Interviewer: The target's only tryptophan sits in the binding site, among strands rich in isoleucine. The target is a carboxypeptidase regulatory-like domain-containing protein from Pseudomonadota, and the binder is a nanobody, numbered sequentially rather than by an antibody scheme.

The target sequence: MPQIILMQPGQPVADFGVIGTKITVAGAMVDAADHQSDSGQIVEIRHNGATAQVGGDGAYLAIIEIPPAQYSDAVYGGEGEPDTPAQRLPLDPNTLVITLWPTA

The starting nanobody: ELQLVESGGGLVQAGGSLTVSCAASGDTSRIRYMGWSRQAPGKERELVAEIFSNGFIVYADTVKGRFTISRDNAKNTLYLQMNSLKPEDTAMYYCAAVLRSDSPVLPVHWGQGTQVTVSG

Predicted complex (target, then binder):
């Protein structure tokens, strides 16, 4: 499960759900794995007065912090090219951090 | 333990500039990242700006282009440079630190705030 930051605990936040690396905030859906790169990434969920959307303008509903991609160690049997090259690991949902702002 | 002390607030004319700062002391090694929020009378506390540990910065739309957040790591001090101030920027400005934890909900430590009043 991702770690959660409540900017104002006790205040209402947007409805959100997490299934694996897929995050829904007020109906806007993001798969964090699709956004992961070799550098850290931030995904913003904002409200334009009528709907929630990924990015754009409007009040912040949530920010999703996505860590840099992790790789396995290459495996060598001898000199030169590795027997098993380093491979990009699946995004671990436990490495995600979600910040939630109050909606009211 | 961890202490956050804001300073630099005051009265300023519309169109003017002001810098507020937040000095972190004590157990600062727990800080994941820091930011500024504000609360105007009769309103909820709202995000102003945050600077994440990877250097990424976010601003509220209402301050983007006018405010600049920065951090002096040597002094453990967070700054907010506020330019082109408007009466709507009048608020108590709070420093916040998000702390590292094994808990599913990360704790947020708040300062006492510094008042910014924009006349005009």
């Amino acid at each position: 499960m991702p770690q959660i930051i409540l900017m104002q605990p006790g205040q209402p936040v947007a409805d959100f759900g997490v299934i694996g690396t897929k995050i829904t905030v007020a109906g806007a859906m993001v798969d964090a794995a699709d956004h992961q790169s070799d550098s850290g990434q931030i995904v913003e969920i904002r409200h334009n007065g009528a709907t929630a959307q990924v990015g754009g303008d409007g009040a912040y509903l949530a920010i999703i912090e996505i860590p840099p991609a992790q790789y396995s160690d290459a495996v060598y049997g001898g000199e030169g090219e590795p027997d098993t090259p380093a491979q990009r690991l699946p995004l671990d949902p436990n490495t995600l951090v979600i910040t939630l702002w109050p909606t009211a | 333990e961890l202490q956050l002390v804001e300073s630099g607030g005051g009265l300023v004319q519309a169109g003017g500039s002001l810098t507020v700062s937040c000095a972190a002391s004590g157990d600062t090694s727990r800080i994941r990242y820091m930011g500024w929020s504000r609360q105007a009378p009769g309103k909820e506390r709202e995000l102003v700006a945050e600077i994440f540990s990877n250097g990424f910065i976010v601003y509220a739309d209402t301050v983007k282009g006018r405010f600049t957040i920065s951090r002096d790591n040597a002094k453990n001090t967070l700054y907010l440079q506020m330019n082109s101030l408007k009466p709507e920027d009048t608020a108590m400005y709070y420093c916040a630190a998000v702390l590292r934890s094994d808990s599913p909900v990360l704790p947020v430590h708040w300062g006492q705030g510094t008042q910014v009043t924009v006349s005009g």

How do they meet?

Designer: That tryptophan, W101, lies against the binder's framework residue L47. CDR2 covers the target's I42 and I63, CDR1 reaches its E65, and CDR3 runs along its strand from Q3 to I5. The structures and changes in binding described here all come from computation, and none is measured.

Interviewer: The first swap is V105->L in CDR3, where the valine only grazes the target's I4. What happens?

Designer: Predicted affinity is essentially unchanged, so the start remains the running best. Leucine rests against the target's I4 and L6, but that extra contact seems to count for little.

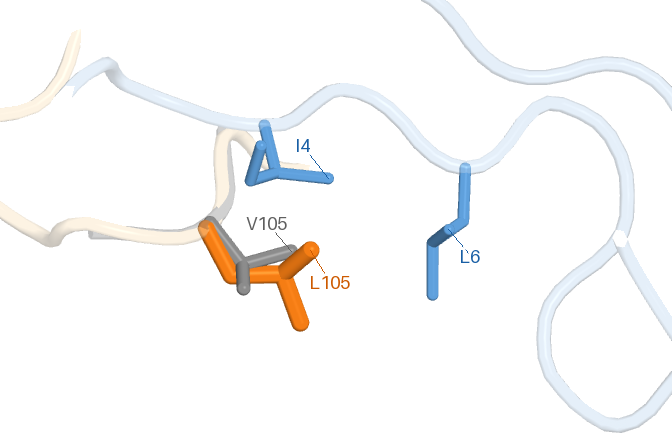
Binder swap V105->L beside target I4 and L6, with the old side chain gray, the new one orange and target residues blue. Each close-up shows one of several predicted models, with close polar atoms joined by dashes; the discussion ignores those that don't recur across predictions.

Interviewer: Next door, L106 lies against the target's Q3 and I5 and shares a backbone hydrogen bond with I4. What about L106->I?

Designer: The design scores about level with the running best, and leucine stays. Isoleucine keeps the same contacts, while the binder's V108 picks up the target's M7. The position apparently tolerates different branching in an aliphatic side chain of the same size.

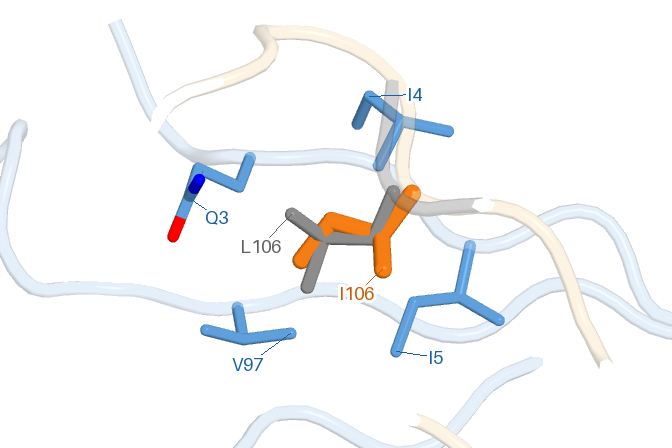
Binder swap L106->I with target Q3, I4, I5 and V97.

Interviewer: And L106->F, replacing that leucine over Q3 and I5 with an aromatic ring?

Designer: Predicted affinity decreases sharply, and the swap is dropped. No reliable binding pose emerges, so there are no new contacts to describe. The ring may be too bulky to fit while the backbones stay paired.

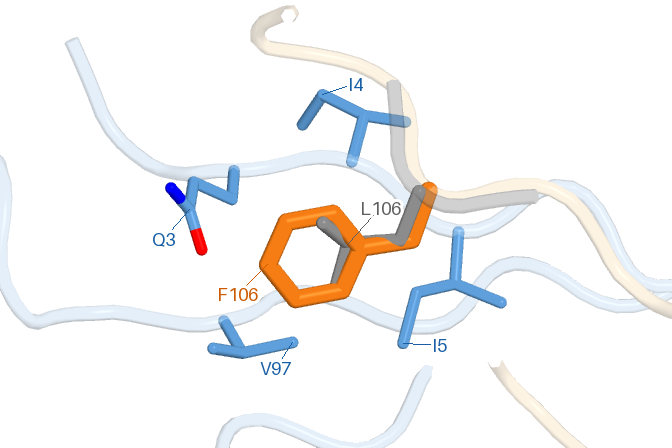
Binder swap L106->F with target Q3, I4, I5 and V97.

Interviewer: V98 in CDR3 also touches the target's I5. How does V98->L fare?

Designer: It is computed to be strongly unfavorable, so valine stays. Here too the nanobody cannot be placed with confidence. Crowding around I5 by the longer side chain is possible, though there are no contacts to confirm it.

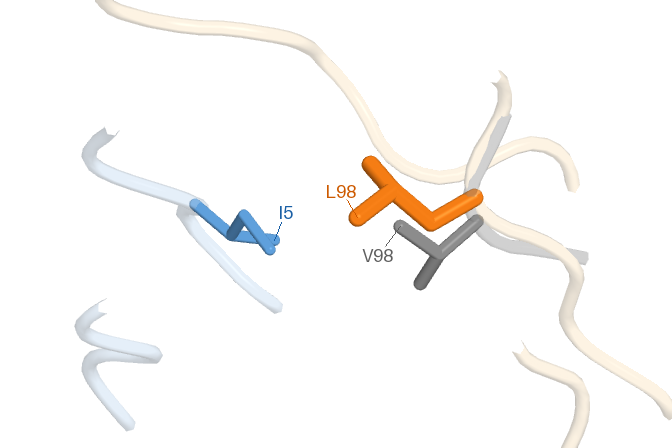
Binder swap V98->L beside target I5.

Interviewer: In CDR2, F56 rests on the target's I42. What does F56->S do?

Designer: It is predicted to strengthen binding, and this design becomes the running best. Serine still touches I42. The binder's N54 gains a hydrogen bond to the backbone of target G40, and its Y33 now meets target E65. Removing the ring may let the neighboring residues settle more comfortably.

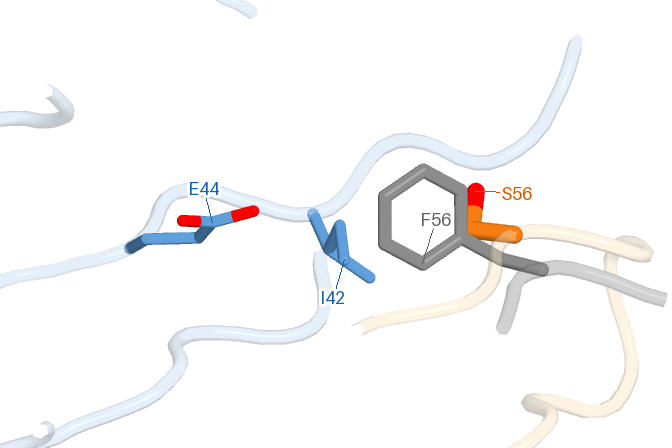
Binder swap F56->S near target I42 and E44.

Interviewer: With S56 in place, the next design combines E50->W and N54->Q in CDR2. E50 touches the target's W101, and N54 sits against G40, bonded to its backbone. What is the result?

Designer: The pair scores below the running best, and neither is kept. W50 contacts the target's M7 instead of W101, while Q54 reaches G40, E65 and P68. CDR1 gains some contacts, but loses the salt bridge from R32 to target E65 and the hydrogen bond from Y33 to target T99. Those losses may outweigh the gains, though neither swap can be singled out.

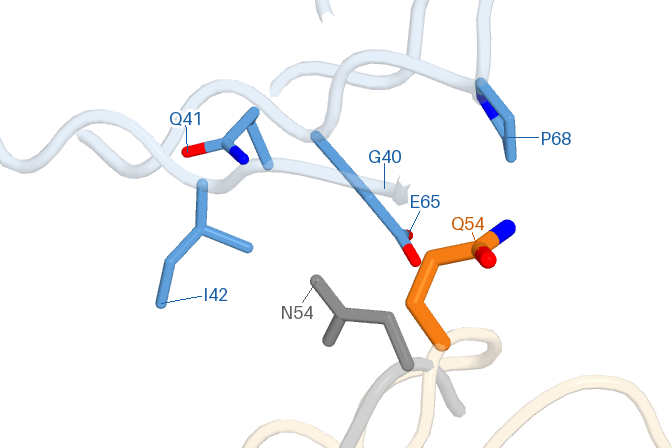
Binder swap N54->Q with target G40, Q41, I42, E65 and P68.

Interviewer: The binder's Y33 lies against target I5 and E65, besides bonding to T99. How does Y33->N turn out?

Designer: Predicted affinity increases, and N33 joins S56 in the running best. Asparagine gives up I5 and T99 but hydrogen-bonds to E65, and framework W110 gains a bond to the backbone of target M7. An amide suits a carboxylate partner, and shedding the rigid ring may also ease the fit.

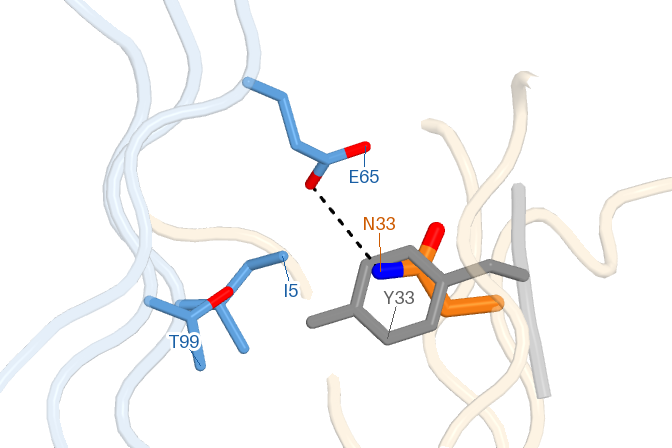
Binder swap Y33->N with target I5, E65 and T99.

Interviewer: Now F52->H comes with L106->V. F52 in CDR2 covers the target's I42, I63 and E65, and L106 still lies over Q3 and I5. What follows?

Designer: Together they are predicted to weaken binding greatly, and both are set aside. Histidine hydrogen-bonds to E65 but leaves I63. Valine keeps leucine's partners and adds a backbone bond to target L6. The salt bridge from binder D61 to target R46 also goes. Reduced hydrophobic coverage could explain the drop, but each swap's share is unknown.

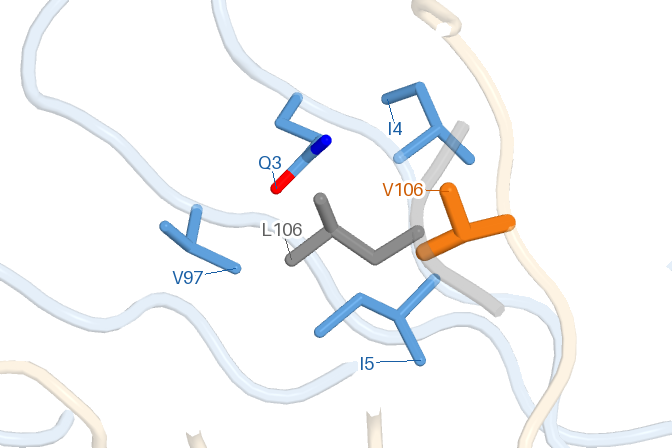
Binder swap L106->V with target Q3, I4, I5 and V97.

Interviewer: What if that ring over I42, I63 and E65 changes alone, through F52->L?

Designer: That is computed to be unfavorable, so phenylalanine remains. Leucine holds only I42, and the binder's N33 loses its bond to target E65. Being hydrophobic is apparently not enough here, and the ring's breadth probably lets it span the patch.

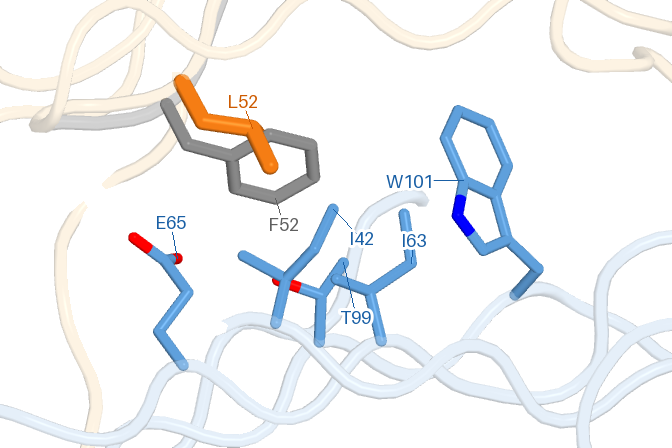
Binder swap F52->L with target I42, I63, E65, T99 and W101.

Interviewer: V98->M and L106->Y change two binder residues that meet the target's I5, with L106 also on Q3. How does that design compare?

Designer: It scores far below the running best and is not carried forward. Methionine touches target I5 and M7, and tyrosine keeps leucine's contacts, but the binder's S101 and S103 lose their backbone bonds to Q3. Added bulk may lift part of CDR3 away, which would fit the earlier single enlargements at both positions.

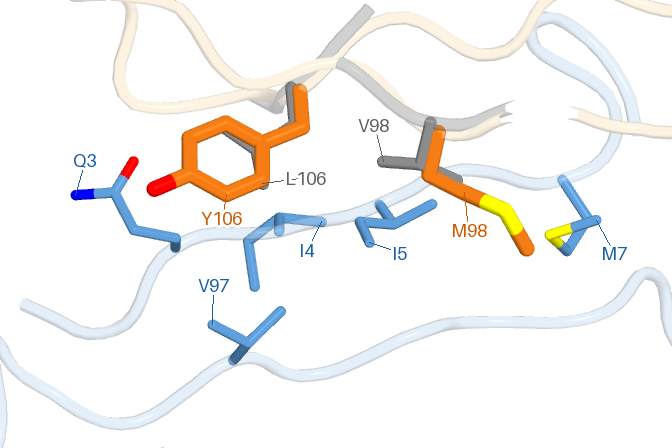
Binder swaps L106->Y and V98->M with target Q3, I4, I5, M7 and V97.

Interviewer: Next are N33->M and V58->I. N33 hydrogen-bonds to the target's E65, and V58 in CDR2 touches its I63. What do they do?

Designer: Predicted affinity increases substantially, so the running best now carries M33, S56 and I58. Methionine trades the E65 bond for contact with I5, and isoleucine reaches the target's Y60 and W101 as well as I63. Both plausibly bury more nonpolar surface, although the gain belongs to the pair and cannot be divided between them.

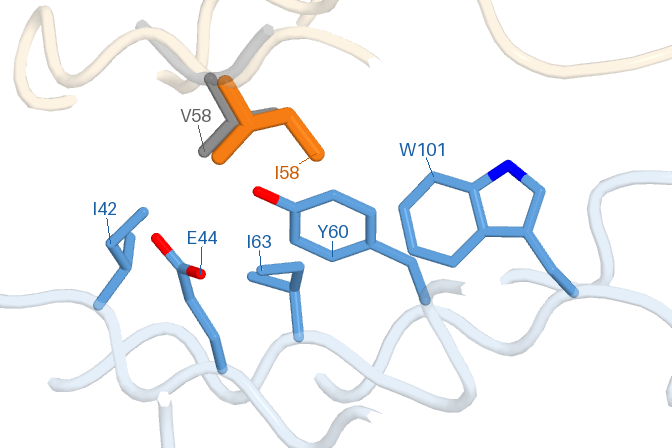
Binder swap V58->I with target I42, E44, Y60, I63 and W101.

Interviewer: On that background, the binder's V105 still only brushes target I4. What about V105->W?

Designer: It is computed to be roughly neutral, and valine stays. Tryptophan lies against the target's I4 and L6, as leucine does here. The position seems to have room for large side chains without rewarding them.

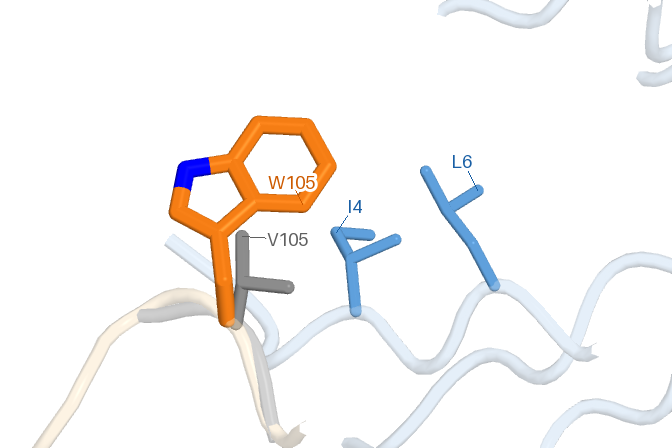
Binder swap V105->W beside target I4 and L6.

Interviewer: I58->N puts an amide where the binder meets target Y60, I63 and W101. How does it fare?

Designer: It is predicted to weaken binding markedly, so isoleucine is retained. Asparagine touches the target's I42 and hydrogen-bonds to E44, but abandons isoleucine's partners. A polar bond, which must compete with water, is probably poor compensation for leaving that hydrophobic cluster.

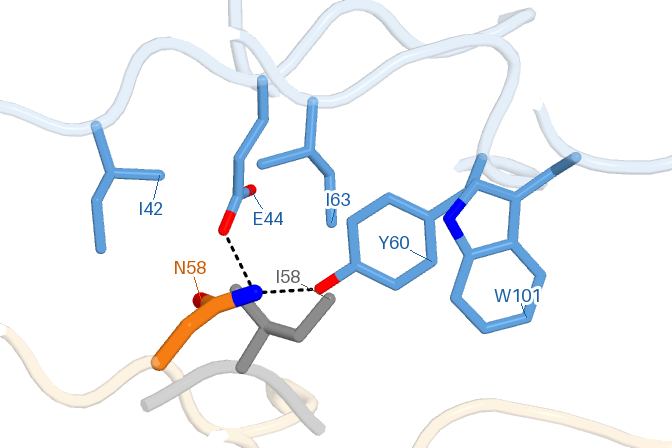
Binder swap I58->N with target I42, E44, Y60, I63 and W101.

Interviewer: Another design pairs F52->T with S101->D. F52 spans target I42, I63 and E65, while the binder's S101 bonds through its backbone to target Q3. What is predicted?

Designer: A large decrease in affinity, and neither swap is kept. Aspartate preserves the backbone bond, while threonine retains I42 and E65 but misses I63. The binder's I58 also loses target W101. Every replacement of F52 so far loses I63, which suggests a cause, though the added charge could contribute here.

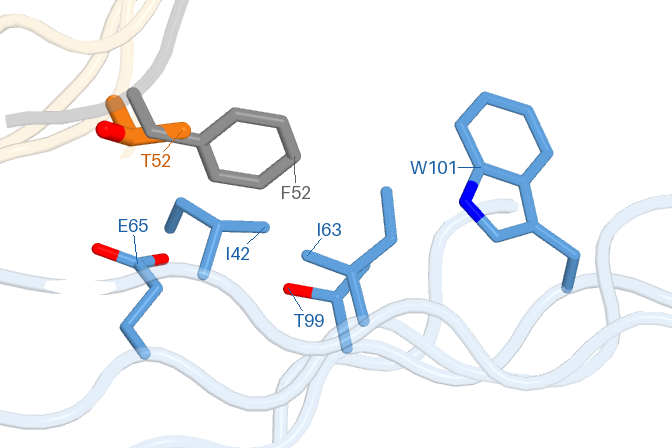
Binder swap F52->T with target I42, I63, E65, T99 and W101.

Interviewer: V108 in CDR3 leans on the target's M7. What comes of V108->A?

Designer: The design scores below the running best, which keeps its valine. Alanine still touches M7, and CDR3 gains backbone bonds to target L6, but the binder's R45 and N54 lose target Q8 and G40, respectively. Perhaps the smaller side chain lets the nanobody tilt, tightening one edge at the expense of others.

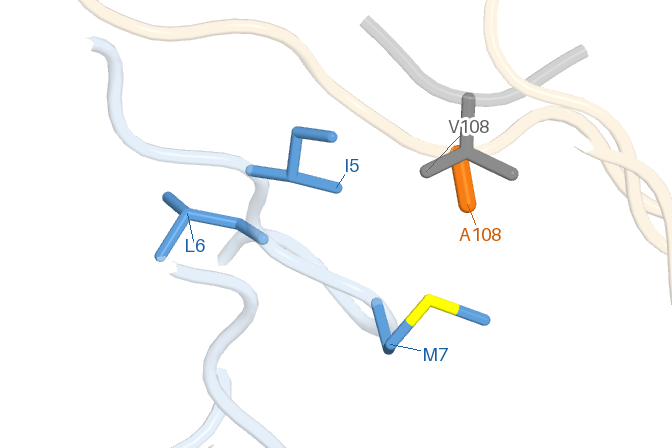
Binder swap V108->A with target I5, L6 and M7.

Interviewer: How about I58->M with L106->W? The old residues cover target Y60, I63 and W101 in one patch, and Q3 and I5 in the other.

Designer: The combination is computed to be highly unfavorable and is discarded. It yields no dependable pose to inspect. Tryptophan's bulk is a reasonable suspect, given L106->F, but methionine's effect is not isolated.

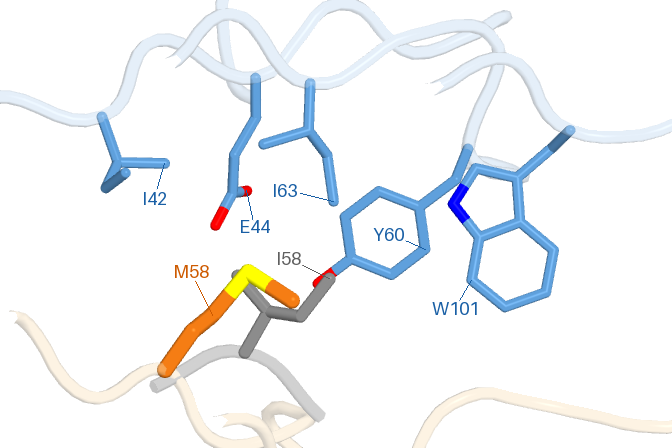
Binder swap I58->M with target I42, E44, Y60, I63 and W101.

Interviewer: Then take R32->A with P104->V. The binder's R32 forms a salt bridge with target E65 and touches V97, while P104 pairs its backbone with target I4. What happens?

Designer: Predicted affinity decreases steeply, and the running best stands. Alanine makes no lasting contact with the target, whereas valine keeps the backbone bond. The missing salt bridge is a likely cost, but removing proline may also loosen CDR3.

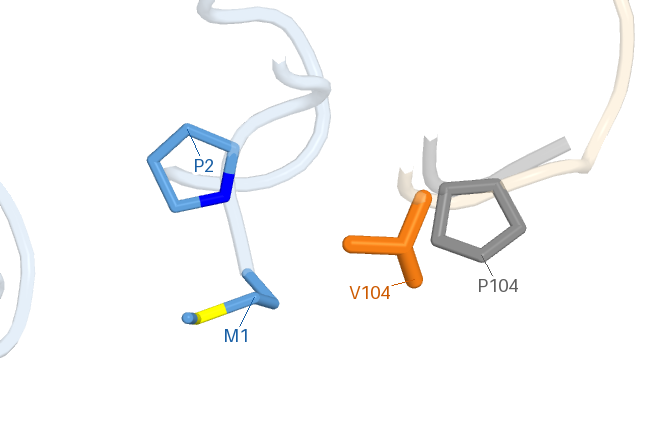
Binder swap P104->V near target M1 and P2.

Interviewer: D102 in CDR3 hardly reaches the target's Q3. What does reversing its charge with D102->R do?

Designer: Predicted binding holds about steady, and aspartate stays. Arginine also just skims Q3, so the charge probably has little to act on.

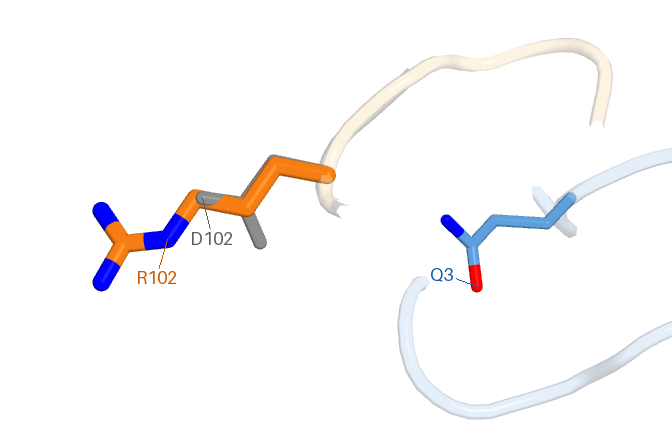
Binder swap D102->R near target Q3.

Interviewer: And M33->V, where the binder's methionine rests on target I5?

Designer: That design scores far below the running best, so methionine remains. Valine loses I5 and makes only glancing contact with target E65, and the binder's S53 loses its hydrogen bond to E65. Valine seems to offer neither methionine's reach nor asparagine's ability to bond to the carboxylate.

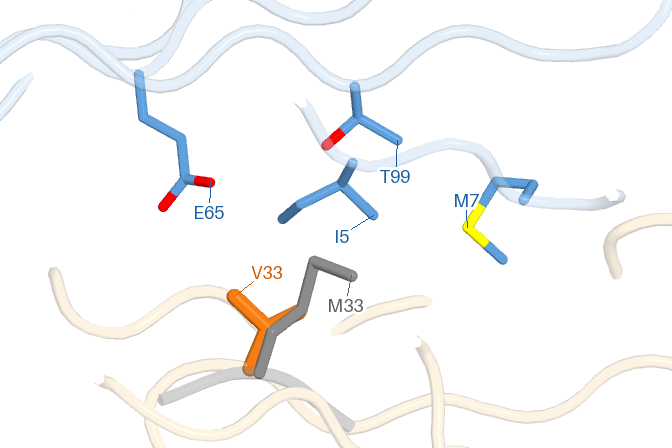
Binder swap M33->V with target I5, M7, E65 and T99.

Interviewer: Which design ranks highest overall?

Designer: The one carrying Y33->M, F56->S and V58->I relative to the start. It scores far above the starting nanobody, and its interface is predicted with confidence.

Its sequence: ELQLVESGGGLVQAGGSLTVSCAASGDTSRIRMMGWSRQAPGKERELVAEIFSNGSIIYADTVKGRFTISRDNAKNTLYLQMNSLKPEDTAMYYCAAVLRSDSPVLPVHWGQGTQVTVSG

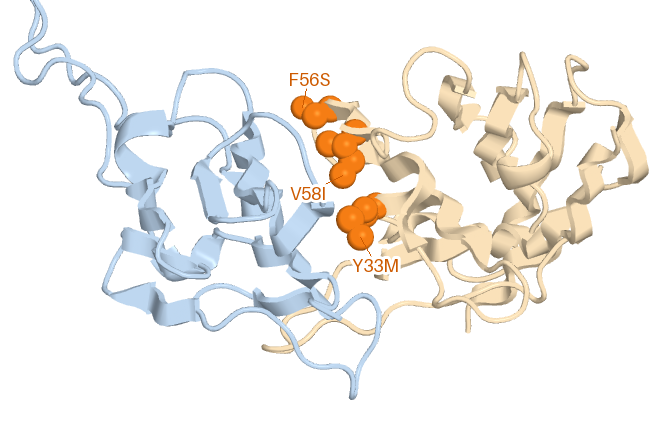
The final complex, with the target pale blue, the binder pale orange and side chains that differ from the start as orange spheres.

Interviewer: So what does this target want from a binder?

Designer: The predictions favor closely fitted hydrophobic side chains on two patches. On the one formed by target I42, Y60, I63 and W101, they favor phenylalanine at binder position 52 and isoleucine at 58, with a small serine rather than a ring at 56. Around target I5, they favor a long, flexible methionine at 33, a compact valine at 98, and leucine or isoleucine at 106, with valine at 108 against target M7.

The best design also keeps its polar anchors: the CDR3 backbone bonds to target Q3 and I4, and the salt bridges from binder R32 to target E65 and from binder D61 to target R46. Their separate contributions remain uncertain.

The predictions disfavor leucine at binder position 98, an aromatic ring at 106, smaller side chains at 52 or 108, valine at 33 and a polar amide at 58. They are indifferent to added bulk at 105 and reversed charge at 102, so a new contact is worth little by itself, especially if it costs coverage of either hydrophobic patch.